Interviewer: A tyrosine sits among the valine-rich strands of this site. What protein is it in?

Designer: The target is an HPr-rel-A system PqqD family peptide chaperone, and the binder is an antibody Fv. Every structure and binding effect we discuss is predicted by computation, not measured.

Interviewer: The target sequence is: MSVALATGRFVFLRPDDVVCHVFSDGVVVYDEADGSVQALSPVAGEALLVCKSAGTIGVAELAARLELDQPSREELDSVSALLGQFESMGFLEHTAA

The starting antibody is: VH: QVQLVQSGAEVKKPGSSVKVSCKASGGTSNILLISWVRQAPGQGLEWMGWIFINPGWTNYAQKFQGRVIITADESSNTAYMELNSLKSEDTAVYYCAKGLFRLIGGKYRFRGGHFHIWGQGTMVTVSS VL: DIVLTQTPLSLPVSLGDQASISCRSSQSLLRSKGDTRLHWYLQKPGQSPKLLIYKVSNRASGVPDRFSGSGSGTDFTLKISRVEAEDLGVYFCSQEQKLFRTTFGAGTKLELK

How do they meet?

Designer: Numbering is sequential along each chain. H: and L: mark the antibody's heavy and light chains, and target residues have no prefix. That tyrosine, Y30, touches L:R37, L:L99 and L:F100. The second heavy-chain loop covers F23 and V28, while the third runs alongside V37. This is our first template, meaning the best design so far.

Interviewer: What about N to E at position H:54, P to Y at H:55 and G to L at H:99?

Designer: That variant is inferior by the score. Of the original residues, only H:P55 has steady contacts, against F23 and V28. The variant has no reliable placement, so the cause is unclear.

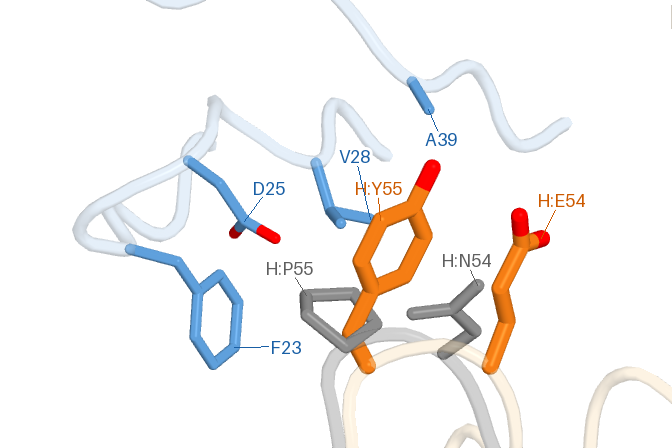
P to Y at H:55 and N to E at H:54 near F23, V28 and A39, with old side chains gray, new ones orange and target residues blue. These views use one predicted model apiece and draw its polar contacts as dashes; the text counts only contacts that most of the models share.

Interviewer: And Y to L at position H:108, G to R at L:34 and L to H at L:99?

Designer: The modelled interface deteriorates, leaving the pose uncertain. In the template, H:Y108 rests on V37, and L:L99 on V19 and Y30. A polar histidine may suit that surface less well, though no replacement is isolated.

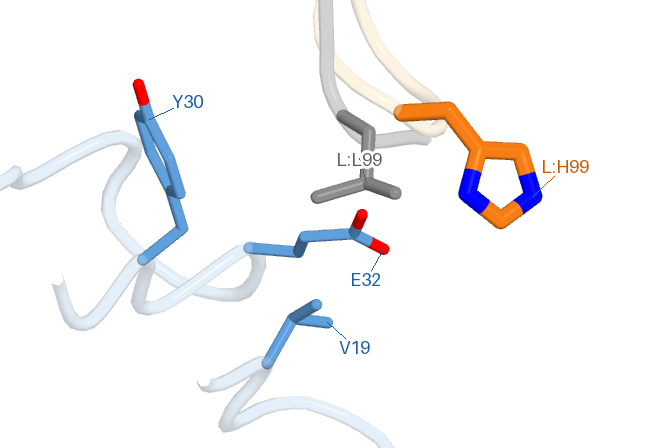
L to H at L:99, beside V19, Y30 and E32.

Interviewer: Suppose P to Y at position H:55 comes with R to H at H:109?

Designer: This is superior by the score and becomes the template. H:Y55 lies against A39 instead of F23 and V28, and H:109 trades a salt bridge with D34 for contact with S36. Tyrosine is evidently acceptable here, which casts suspicion on its earlier companions.

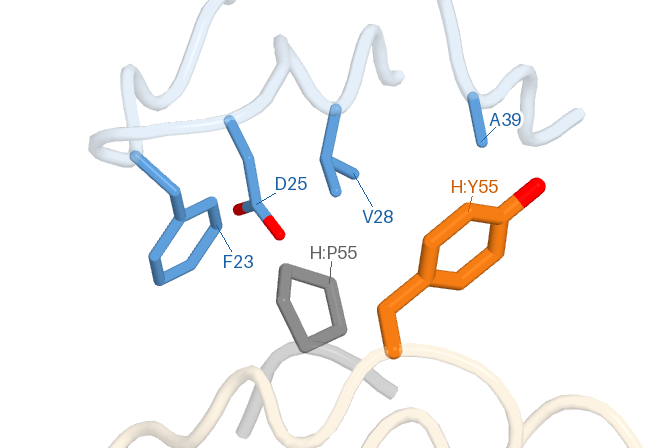
P to Y at H:55, with F23, D25, V28 and A39.

Interviewer: What of Y to F at position H:108, F to Y at H:110 and L to I at L:99?

Designer: The modelled interface deteriorates sharply, with no dependable pose. Both original aromatics touch V37, and the leucine touches Y30. Perhaps this patch is sensitive even to a hydroxyl or a shifted branch.

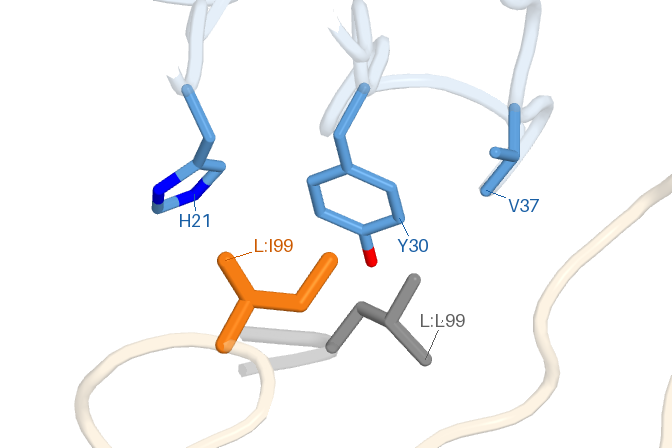
L to I at L:99, near H21, Y30 and V37.

Interviewer: How about R to F at position L:31 and L to K at L:99?

Designer: Far inferior by the score, and the new contacts are uncertain. Phenylalanine cannot reproduce the arginine's salt bridge to D17, and lysine brings charge where leucine meets Y30. Either could matter.

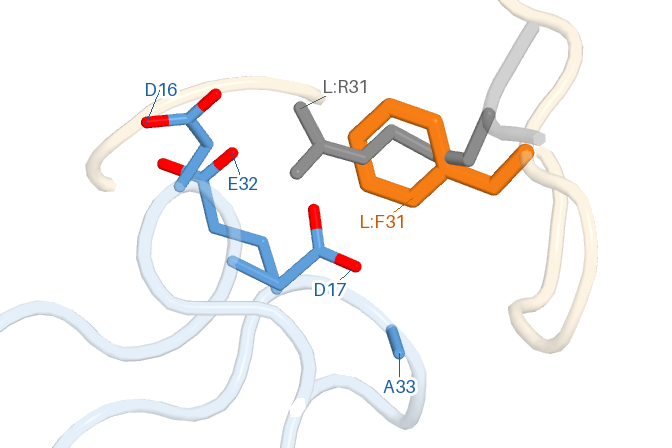
R to F at L:31, near D16, D17 and E32.

Interviewer: And Y to R at position H:55 with G to S at L:34?

Designer: The modelled interface deteriorates greatly, and no clear pose emerges. Arginine may be a poor substitute for a ring against A39. The glycine only grazes A33, but its flexibility could help its loop.

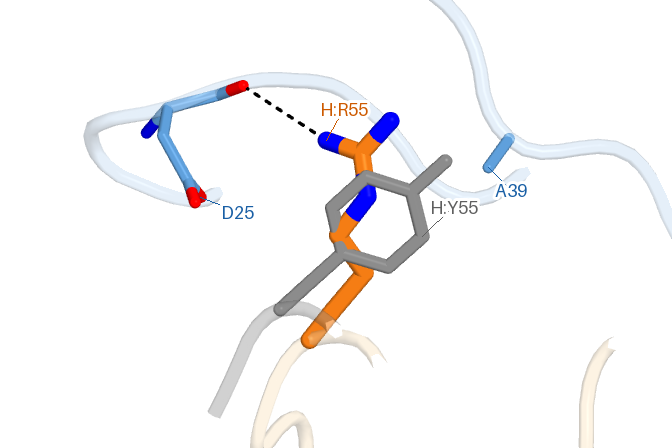
Y to R at H:55, beside D25 and A39.

Interviewer: What follows from Y to P at position H:108 and L to Y at L:99?

Designer: A variant far inferior by the score, with no trustworthy placement. H:Y108 shares a backbone hydrogen bond with V37, a pairing that proline, rigid and lacking an amide hydrogen, could disrupt. The larger residue at L:99 might also crowd Y30.

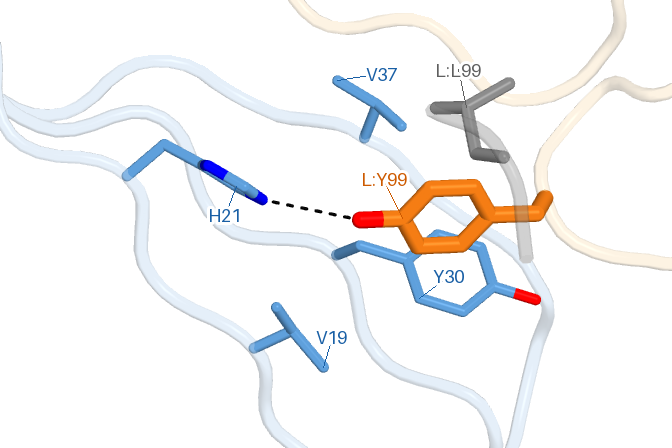
L to Y at L:99, among V19, H21, Y30 and V37.

Interviewer: Consider W to V at position H:57 and K to H at H:107.

Designer: The modelled interface deteriorates severely, and the pose is unresolved. The tryptophan spans F23, V28 and A39 and hydrogen-bonds to D25. The lysine forms a salt bridge with D31 and bonds to M89's backbone. The shorter side chains probably cannot match that reach.

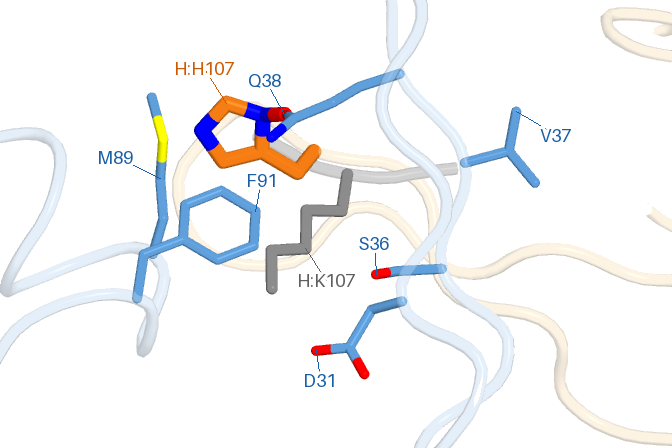
K to H at H:107, with D31, S36, M89 and F91.

Interviewer: What about N to R at position H:59 and R to S at L:37?

Designer: By the score it is far inferior, without a credible pose. H:N59 has no lasting contact, but L:R37 hydrogen-bonds to Y30 and the backbones of E32 and A33. Serine is probably too short for that network, although the new arginine could also interfere.

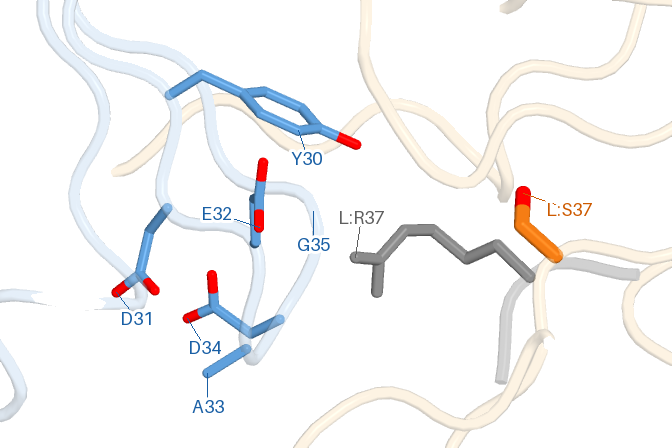
R to S at L:37, near Y30, E32 and A33.

Interviewer: And G to D at position H:56 with H to D at H:116?

Designer: The modelled interface improves, so both enter the template. Their own contacts hardly explain it: neither position steadily touches the target beforehand, and now H:D56 merely brushes H21. Elsewhere, L:K33 gains contact with A33 and L:L99 regains a backbone bond to E32, while H:K107 and L:D35 lose contacts.

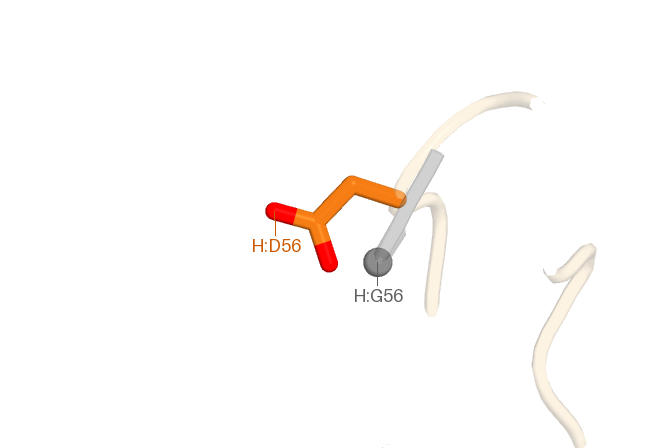
G to D at H:56, with no target residue close enough to draw.

Interviewer: How do K to N at position L:33 and E to A at L:96 fare?

Designer: About level by the score, so the template stays. Asparagine removes a positive charge near R14 and hydrogen-bonds to A33's backbone, with no evident net benefit. L:96 has no steady contact either way.

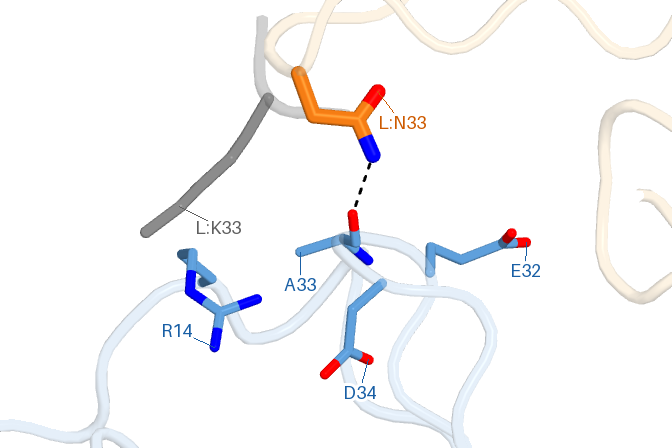
K to N at L:33, near R14 and A33.

Interviewer: What about Q to G at position L:97 and K to R at L:98?

Designer: The modelled interface is comparable, and neither is kept. Both original residues skim E32. Glycine stays marginal, while arginine reaches D16's backbone, a hydrogen bond that brings no clear overall gain.

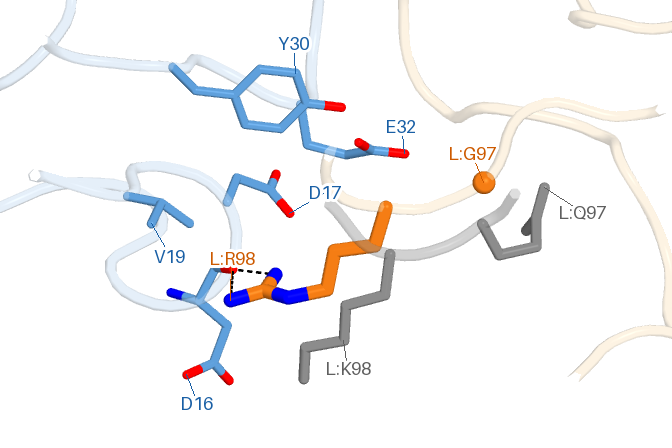
Q to G at L:97 and K to R at L:98, with D16, Y30 and E32.

Interviewer: And T to N at position H:28, I to P at H:53 and K to N at L:33?

Designer: Superior by the score, and all three join the template. L:N33 only lightly meets A33 and D34, while H:K107 gains a salt bridge to D34. Neither heavy-chain position has steady contact before or after. Since the earlier variant with L:N33 is level, loop shaping by proline may contribute, but that is inference.

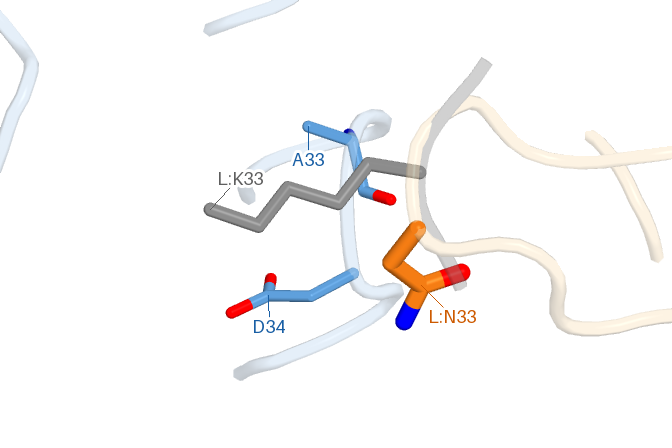
K to N at L:33, beside A33 and D34.

Interviewer: What of D to H at position H:56 with K to R at L:98?

Designer: Essentially unchanged by the score, so the template stands. H:56 bonds to H21 through its backbone with either side chain. L:98 goes from glancing contacts to a backbone bond with E32.

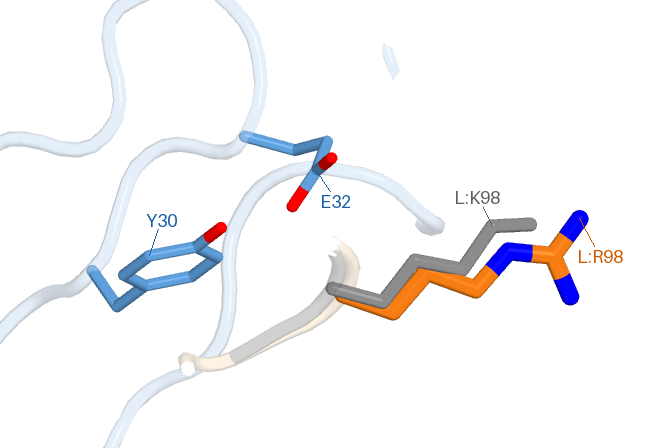
K to R at L:98, near Y30 and E32.

Interviewer: And D to T at position H:56 with G to S at H:106?

Designer: The modelled interface holds about steady, and neither carries forward. Threonine retains the backbone bond to H21. Serine turns a faint contact with Q38 into a hydrogen bond, perhaps merely replacing one with water.

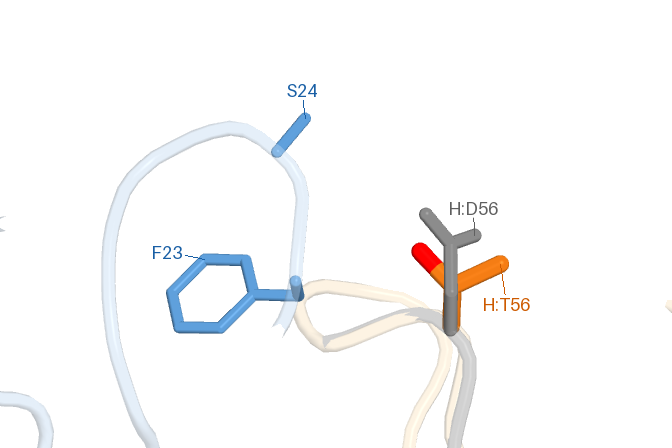
D to T at H:56, near F23 and S24.

Interviewer: How about Y to D at position H:55 and R to F at L:31?

Designer: That is far inferior by the score, with no settled pose. In this template H:Y55 covers F23, V28 and A39, a nonpolar patch likely to disfavor aspartate. Phenylalanine also cannot supply L:R31's hydrogen bond to E32's backbone.

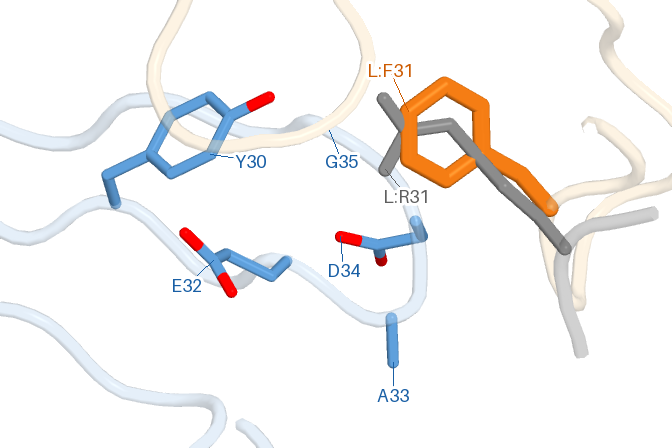
R to F at L:31, with Y30, E32 and A33.

Interviewer: Which design is best overall?

Designer: The template carrying H:N28, H:P53, H:Y55, H:D56, H:H109, H:D116 and L:N33. It is far superior to the start by the score, and its interface is confidently predicted.

Its sequence is: VH: QVQLVQSGAEVKKPGSSVKVSCKASGGNSNILLISWVRQAPGQGLEWMGWIFPNYDWTNYAQKFQGRVIITADESSNTAYMELNSLKSEDTAVYYCAKGLFRLIGGKYHFRGGHFDIWGQGTMVTVSS VL: DIVLTQTPLSLPVSLGDQASISCRSSQSLLRSNGDTRLHWYLQKPGQSPKLLIYKVSNRASGVPDRFSGSGSGTDFTLKISRVEAEDLGVYFCSQEQKLFRTTFGAGTKLELK

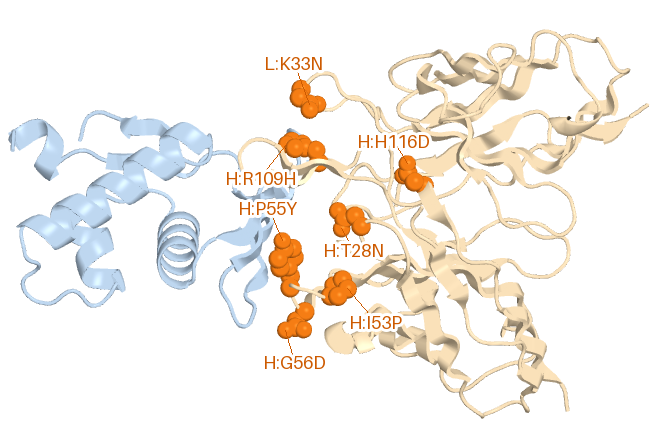
The final complex, with the target pale blue, the binder pale orange and side chains that differ from the start as orange spheres.

Interviewer: So what does this target want from a binder?

Designer: The predictions favor aromatic side chains over its nonpolar surface: H:Y55 on F23, V28 and A39, H:W57 on V19, H21 and V28, and H:F52 and L:F100 on V37. They favor leucine at L:99 against Y30, backbone pairing between H:Y108 and V37, and long, positive side chains at H:107, L:31 and L:37 around the acidic stretch from D31 to D34. H:56 accepts several side chains, and extra hydrogen bonds from L:98 or H:106 show no clear benefit.

They disfavor charge at H:55, shrinking H:57 or L:37, phenylalanine at L:31, and replacing H:Y108 or L:L99. Each warning rests on replacements made in combination, so none is a verdict on one residue alone.